The target was a STAS/SEC14 domain-containing protein from Pseudodesulfovibrio: MPYTYEVQKTDGYIFLTSSGEIRSEEDLVSLGRSMKDLAARLDCRRFLIDERSVDMKIDPLTLTEFAEGRIDEPRSNMRVAVIYTPENLSRLHWIETFLQNRCIPYRQFSSFEQATQWLMS

The starting binder was a nanobody (VHH) of 118 residues: EVQLVESGGGLVQAGGSLRLSCAASGSDKKVFQMRWYRQAPGKQRELVASIDIDGIKYYVDSVKGRFTISRDNAENTLYLQMNSLKPEDTAVYYCWDLQIDKELTDYWGQGTQVTVSS

In silico complex, binder last:
Amino acid sequence: MPYTYEVQKTDGYIFLTSSGEIRSEEDLVSLGRSMKDLAARLDCRRFLIDERSVDMKIDPLTLTEFAEGRIDEPRSNMRVAVIYTPENLSRLHWIETFLQNRCIPYRQFSSFEQATQWLMS
Amino acid sequence: EVQLVESGGGLVQAGGSLRLSCAASGSDKKVFQMRWYRQAPGKQRELVASIDIDGIKYYVDSVKGRFTISRDNAENTLYLQMNSLKPEDTAVYYCWDLQIDKELTDYWGQGTQVTVSS
Repeated sequence: MPYTYEVQKTDGYIFLTSSGEIRSEEDLVSLGRSMKDLAARLDCRRFLIDERSVDMKIDPLTLTEFAEGRIDEPRSNMRVAVIYTPENLSRLHWIETFLQNRCIPYRQFSSFEQATQWLMS
Repeated sequence: EVQLVESGGGLVQAGGSLRLSCAASGSDKKVFQMRWYRQAPGKQRELVASIDIDGIKYYVDSVKGRFTISRDNAENTLYLQMNSLKPEDTAVYYCWDLQIDKELTDYWGQGTQVTVSS
């Protein structure tokens, strides 16, 4: 199944509920472009992304290169909380560490409540 | 205010084709996503296909390979090309439009009947 998402605007953040598969850098670039467009249209730089229904099939090298590319771009002042299953949270924790070490406001969570609490702080 | 008007529905034999159109009056740069939904008698409305502003397309598995969603950028018109139609495709087909500018607003068309006879 291709990657897809539903958009909701809530009080103070943009909520994306995602499903399907991330198989390539193109999927990540497309999501990033959509988030930039949504932030501009909604005048909101806070994102909650529920990826508990997403299968991450992209290889680690490609994911690392994508994350490095995001560091090199001018900051859009986006603050991003992602909700993963416990399995994916454990497997993808290195991404959080990588981005936080570069002062990018990005955090991963396994619960909606913790994610929203951090996102709105 | 945006109004969506579907056309192109009708009666067709199984294996046949139809092309649905959805014209948006009062077209706007606010469009973010457009979709086709359908509702068969006695069933809940279901997503059929979606296209976003960048042209990224999604199809439900039951229509993948048979249906093609497309959008005319100049006319803000949404299409659904339906090939190899089956009796199970019989439904009222709805156009849906998500517009985003400071707020999210969605619009629905009135629906167009598609009937596929065996």

Residues are numbered sequentially along each chain, without an antibody numbering scheme. The site comprised the target's N-terminal loop and strand, Met1 to Lys9, the loop residues Arg23 and Ser24, and a helical surface running from Glu26 to Leu42. Structures and outcomes alike came from computation, with mutants compared by interface scores and nothing measured experimentally. Each mutant was made from the best design so far, called the parent sequence.

## Mutant 1: Lys30Thr

Lys30Thr, in CDR1, ranked lower than the starting design and was discarded. It exchanged a long cationic side chain for a short polar one, but neither design could be placed reliably on the target, so no contact explained the difference.

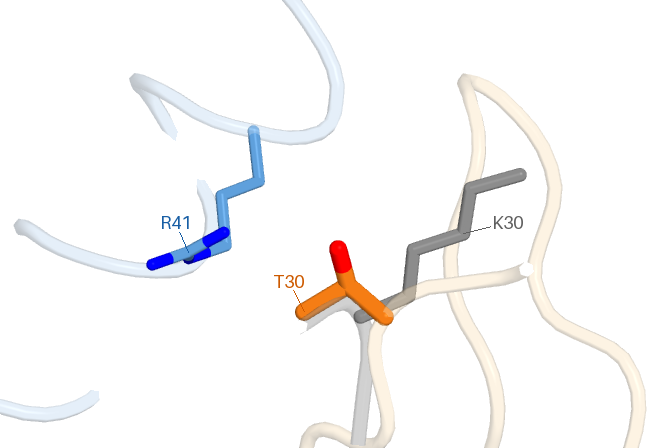
Lys30Thr is shown near target Arg41, with the old side chain in gray, the new one in orange and the target in blue. In every panel, a dashed line is a polar contact in that particular model; the discussion ignores those that don't recur across predictions.

## Mutant 2: Ile56Tyr

The CDR2 mutation Ile56Tyr improved predicted binding. A well-defined complex emerged, in which the tyrosine lay against target Glu26 and Ser30 and formed a hydrogen bond with target Asp27. Tyrosine offers both a flat packing surface and a hydroxyl group, which probably suited this polar stretch of helix better than a purely aliphatic side chain. This mutant became the parent sequence.

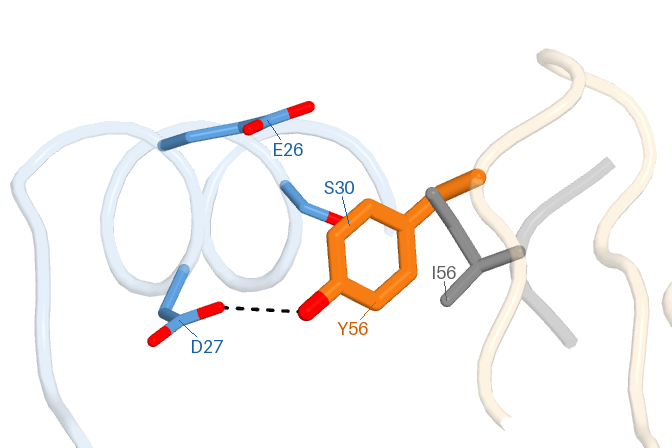
Ile56Tyr is shown with target Glu26, Asp27 and Ser30.

## Mutant 3: Lys102Thr

Lys102Thr, in CDR3, was far inferior by the score and was not kept. The lysine had formed a main-chain hydrogen bond with the backbone of target Arg41, whereas the mutant had no reliable binding mode. Threonine has the same backbone groups, but its β-branching may have disfavored the loop conformation that presented them.

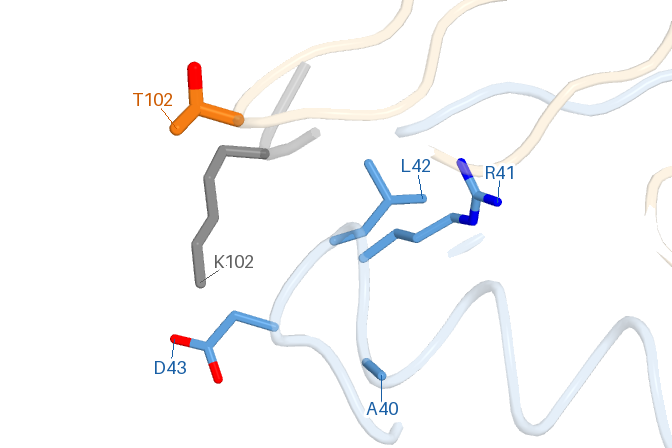
Lys102Thr is overlaid on the parent pose beside target Ala40, Arg41, Leu42 and Asp43.

## Mutant 4: Asp54Phe

Predicted affinity was much lower with Asp54Phe, and the parent sequence stood. The CDR2 aspartate had only grazed target Arg33, yet with phenylalanine the binder's placement became uncertain. A bulky neutral ring may have fitted poorly beside that positive charge.

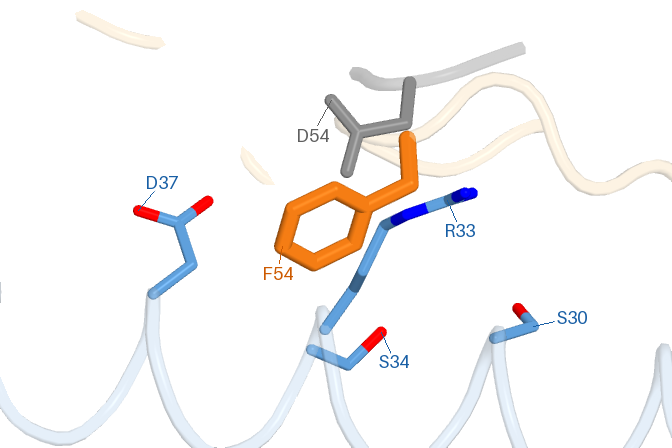
Asp54Phe is superimposed on the parent pose with target Ser30, Arg33, Ser34 and Asp37.

## Mutant 5: Glu103Tyr

Glu103Tyr greatly underperformed in silico and was dropped. The CDR3 glutamate had made marginal contact with target Leu42, and the tyrosine mutant gave no dependable complex. So slight a contact did not account for so large a loss.

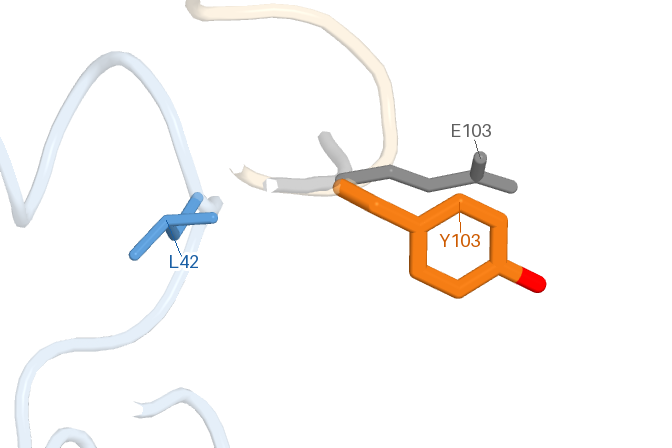
Glu103Tyr is laid onto the parent pose near target Leu42.

## Mutant 6: Ile100Val

Ile100Val, in CDR3, ranked higher than the parent sequence. Like isoleucine, valine packed against target Arg41 and Leu42 and made a backbone hydrogen bond to that arginine, but it also reached target Leu38. Binder Leu104 gained contact with target Gln8 as well. Trimming one carbon may have let the loop settle closer while keeping its hydrophobic character. The mutation was carried forward with Ile56Tyr.

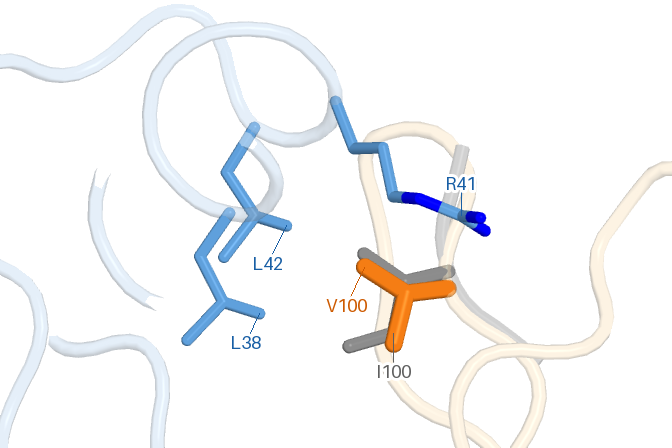
Ile100Val is shown with target Leu38, Arg41 and Leu42.

## Mutant 7: Tyr56Gln/Asp101Glu

Tyr56Gln/Asp101Glu sharply reduced predicted binding and was rejected. No credible arrangement of the chains remained. Binder Tyr56 had packed and hydrogen-bonded on the target helix, while Asp101 had only brushed target Arg41. Loss of the ring was a plausible cause, but the two effects were not separated.

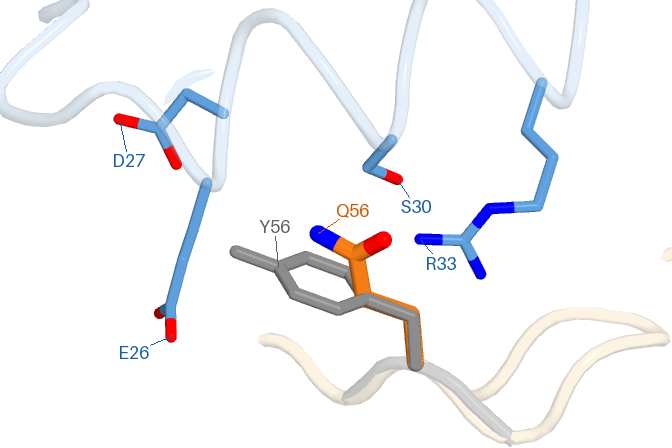
Tyr56Gln is overlaid on the parent pose with target Glu26, Asp27, Ser30 and Arg33.

## Mutant 8: Val100Asp

Val100Asp ranked far lower, so valine stayed. It had nestled among target Leu38, Arg41 and Leu42, whereas the aspartate mutant could not be positioned with confidence. Despite the nearby arginine, a carboxylate was probably too costly to desolvate against the leucines.

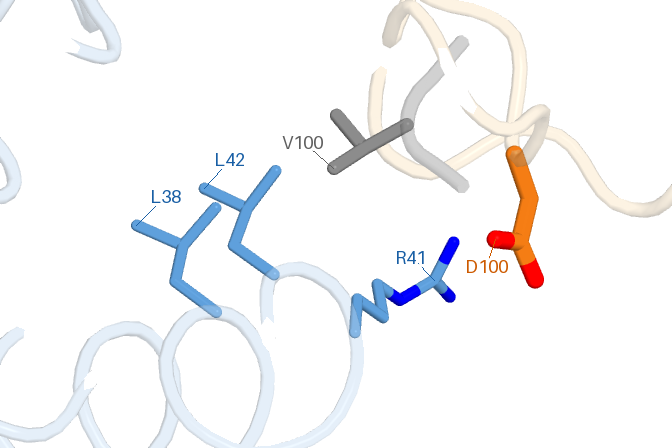
Val100Asp is laid onto the parent pose beside target Leu38, Arg41 and Leu42.

## Mutant 9: Arg35His

With Arg35His, in CDR1, predicted affinity was much lower, and the mutation was discarded. The arginine had formed a hydrogen bond to the backbone of target Tyr5 and a salt bridge with target Glu6. The mutant lacked a defined interface, perhaps because histidine, shorter and mostly neutral, could not hold this strand in the same way.

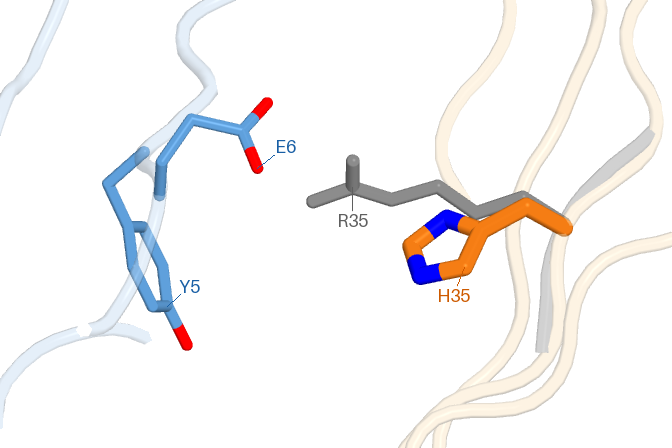
Arg35His is superimposed on the parent pose with target Tyr5 and Glu6.

## Mutant 10: Lys29Met/Val100Ala

Lys29Met/Val100Ala was markedly inferior by the score and was not retained. Its binding mode was unresolved. Alanine may have been too small to replace valine against target Leu38, Arg41 and Leu42, although the change at binder Lys29, which had lightly touched that arginine, could also have contributed.

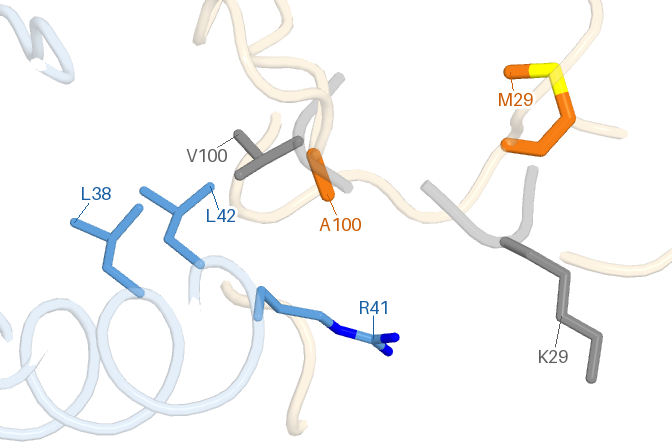
Lys29Met and Val100Ala are shown with target Leu38, Arg41 and Leu42.

## Mutant 11: Val31Glu/Asp54Glu

The pair Val31Glu/Asp54Glu underperformed badly in silico and was set aside. Binder Val31 had made a backbone hydrogen bond to target Arg41, and Asp54 had skimmed target Arg33, but the mutant yielded no trustworthy contacts. Either the added charge in CDR1 or the added length in CDR2 might have been responsible.

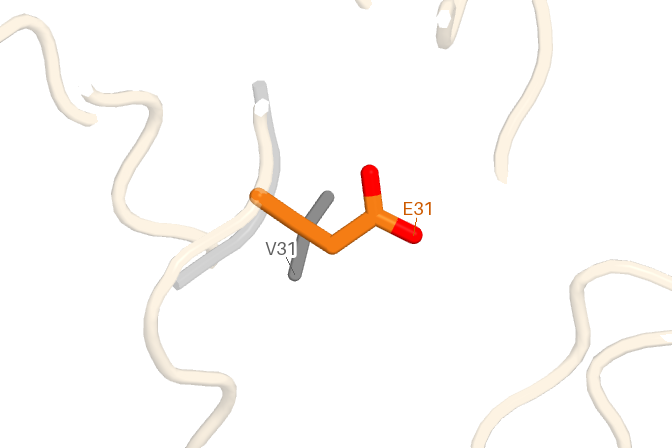
Val31Glu is shown with no target residue close enough to be drawn.

## Mutant 12: Glu103Asp

Predicted binding was greatly reduced by Glu103Asp, leaving the parent sequence in place. The side chain kept its charge and lost only a methylene group, yet the complex became uncertain. As with tyrosine at this position, the glancing contact with target Leu42 offered no explanation.

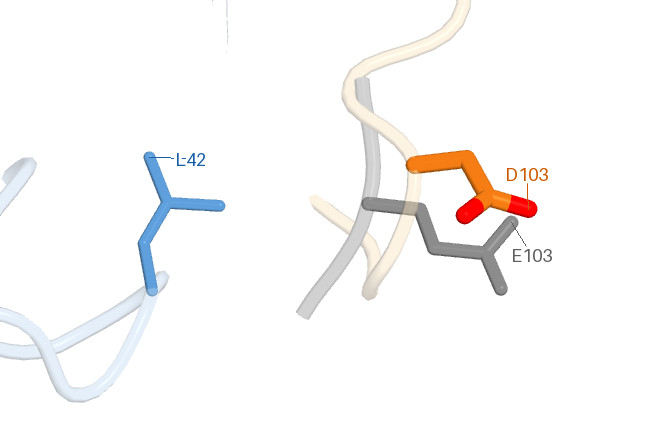
Glu103Asp is overlaid on the parent pose near target Leu42.

## Mutant 13: Lys30Tyr/Tyr56Ala

Lys30Tyr/Tyr56Ala ranked much lower and was dropped. The binder no longer had a convincing position. Alanine removed the side chain that had engaged target Glu26, Asp27 and Ser30, while replacing binder Lys30 may have disturbed its backbone hydrogen bond to target Arg41. Neither mutation could be blamed alone.

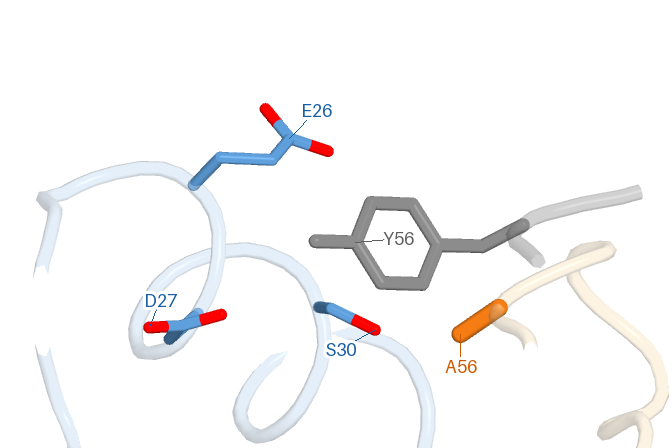
Tyr56Ala is shown with target Glu26, Asp27 and Ser30.

## Mutant 14: Leu104Tyr

Leu104Tyr, in CDR3, gave a far lower predicted affinity and was rejected. Leucine had rested on the target strand at Val7, Gln8 and Lys9. No reliable complex was found with tyrosine, whose larger, rigid ring and polar tip may have matched that surface poorly.

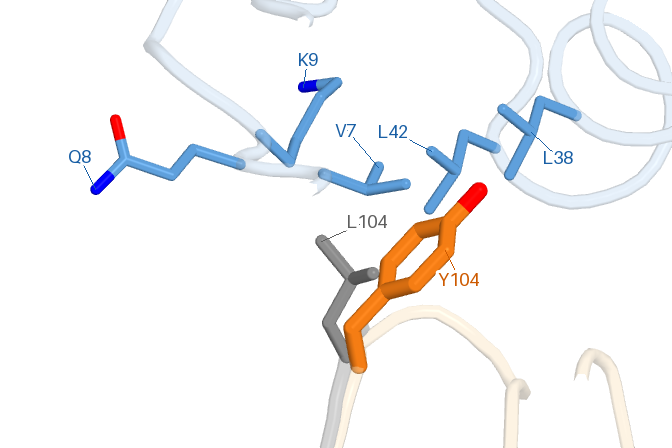
Leu104Tyr is laid onto the parent pose with target Val7, Gln8, Lys9, Leu38 and Leu42.

## Mutant 15: Leu104Gln

Leu104Gln was far inferior by the score, and leucine was retained. Packing along target Val7 to Lys9 gave way to an undefined interface. Glutamine is close to leucine in size but polar, so this result and the tyrosine one together suggested a need for a compact, nonpolar side chain.

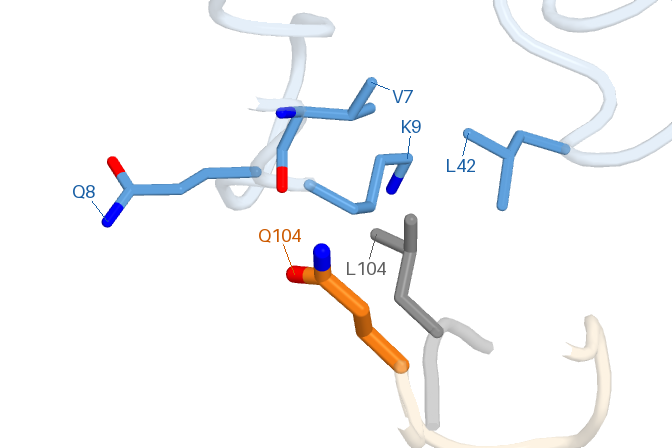
Leu104Gln is superimposed on the parent pose with target Val7, Gln8, Lys9 and Leu42.

## Mutant 16: Asp101Asn

Asp101Asn strongly reduced predicted binding and was not kept. The CDR3 aspartate had scarcely contacted target Arg41, yet its neutral counterpart left the binding mode in doubt. Longer-range attraction or an effect on loop shape may have mattered, but the contacts did not settle the question.

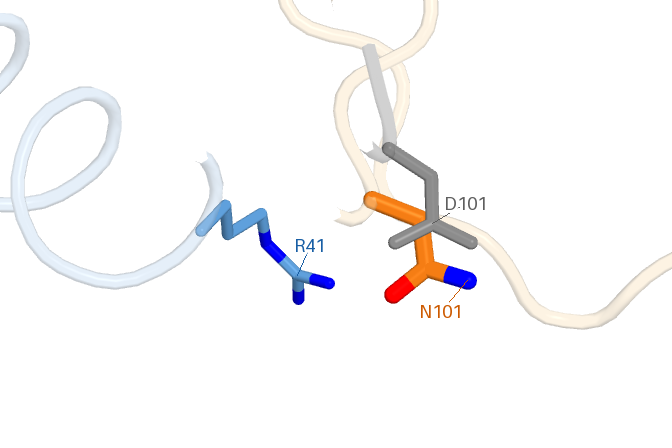
Asp101Asn is shown near target Arg41.

## Mutant 17: Ile53Val/Tyr58Lys

The CDR2 pair Ile53Val/Tyr58Lys outperformed the parent sequence in silico by a wide margin. Isoleucine had only grazed target Asp37 and Arg41, whereas valine packed against target Ser34 and Asp37. Tyrosine had hydrogen-bonded to target Ser30, whereas lysine lay along target Pro2 and Tyr3 and bonded to the latter's backbone. Elsewhere, binder Gln33 gained a hydrogen bond to target Tyr5, and binder Asp54 gained packing and a hydrogen bond with target Ser30.

The smaller valine may have allowed a closer approach to the helix, while the flexible lysine reached the N-terminal loop. Neither mutation was tested alone, so the gain belonged to the pair, and both entered the parent sequence.

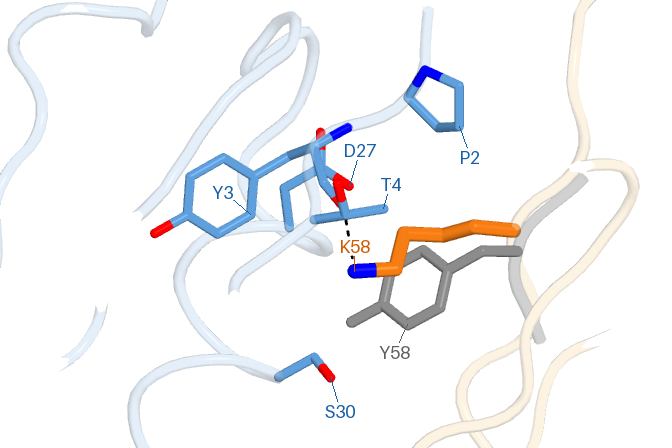
Tyr58Lys is shown with target Pro2, Tyr3, Thr4, Asp27 and Ser30.

## Mutant 18: Phe32Ile

Phe32Ile, in CDR1, ranked far lower and was discarded. The phenyl ring had spread across target Ser34, Asp37, Leu38 and Arg41, and without it the binder could not be placed reliably. Isoleucine is also hydrophobic, but probably lacked the breadth to cover successive helical turns.

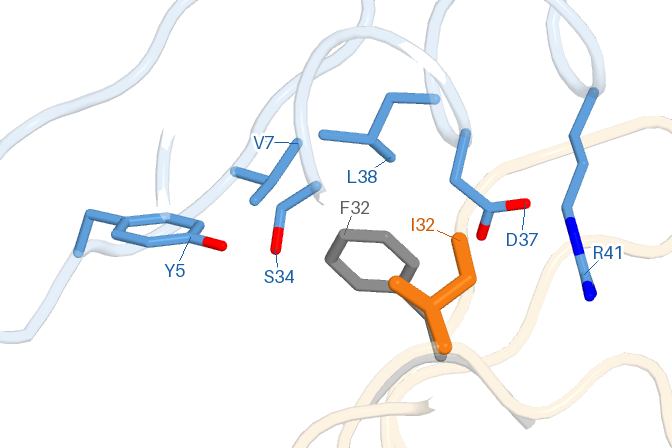
Phe32Ile is shown with target Tyr5, Val7, Ser34, Asp37, Leu38 and Arg41.

## Mutant 19: Val53Leu/Leu98Phe

Predicted affinity was lower with Val53Leu/Leu98Phe, and neither mutation was kept. Leucine traded valine's packing on target Ser34 and Asp37 for faint contact with Asp37 and Arg41, while binder residue 98 still rested on target Val7. Binder Phe32 lost its packing on target Arg41, Lys102 its backbone bond to that arginine, and Asp54 its packing on target Ser30. Extra bulk at either mutated position may have held the chains apart.

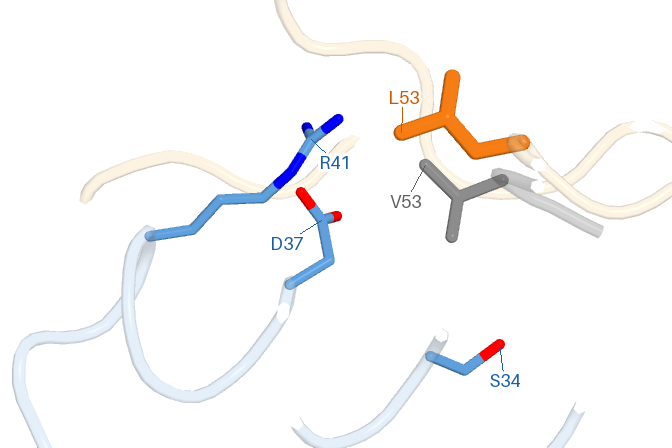
Val53Leu is shown with target Ser34, Asp37 and Arg41.

## What the target wants from a binder

The best design was mutant 17, which carried Ile53Val/Ile56Tyr/Tyr58Lys/Ile100Val, ranked far higher than the start and had a confidently predicted interface: EVQLVESGGGLVQAGGSLRLSCAASGSDKKVFQMRWYRQAPGKQRELVASIDVDGYKKYVDSVKGRFTISRDNAENTLYLQMNSLKPEDTAVYYCWDLQVDKELTDYWGQGTQVTVSS

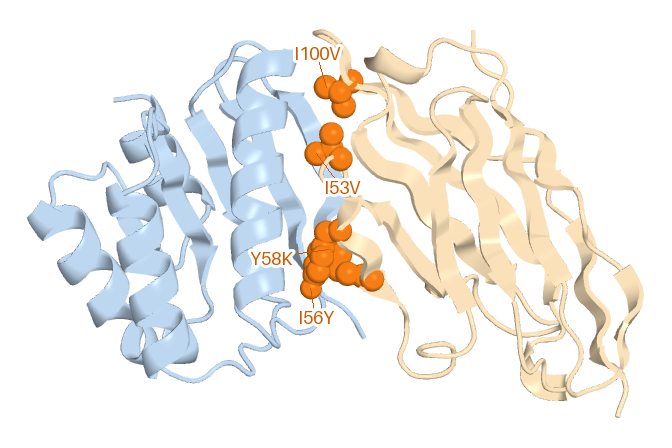
The whole final complex is shown with the target in pale blue, the binder in pale orange and the side chains that differ from the start as orange spheres.

The predictions favored a binder that engaged both the helical surface and the N-terminal strand. On the helix, they favored tyrosine at binder position 56 against target Glu26, Asp27 and Ser30, a broad aromatic ring at 32, and a compact hydrophobic valine at 100 against target Leu38 and Leu42. Binder Asp54 formed a salt bridge with target Arg33, and binder residues 30, 31, 100 and 102 held target Arg41 through backbone hydrogen bonds. On the strand, they favored arginine at binder position 35 opposite target Glu6, and leucine at 104. Binder Val53 and Lys58 were favored as a pair, meeting the helix and the N-terminal loop respectively.

The predictions argued against a negative charge at binder position 100, a polar side chain at 104, a bulky ring at 54, and enlarging 53 and 98 together. They also favored leaving binder Asp101, Lys102 and Glu103 alone, since even conservative changes in that stretch were costly despite its sparse side-chain contact with the target.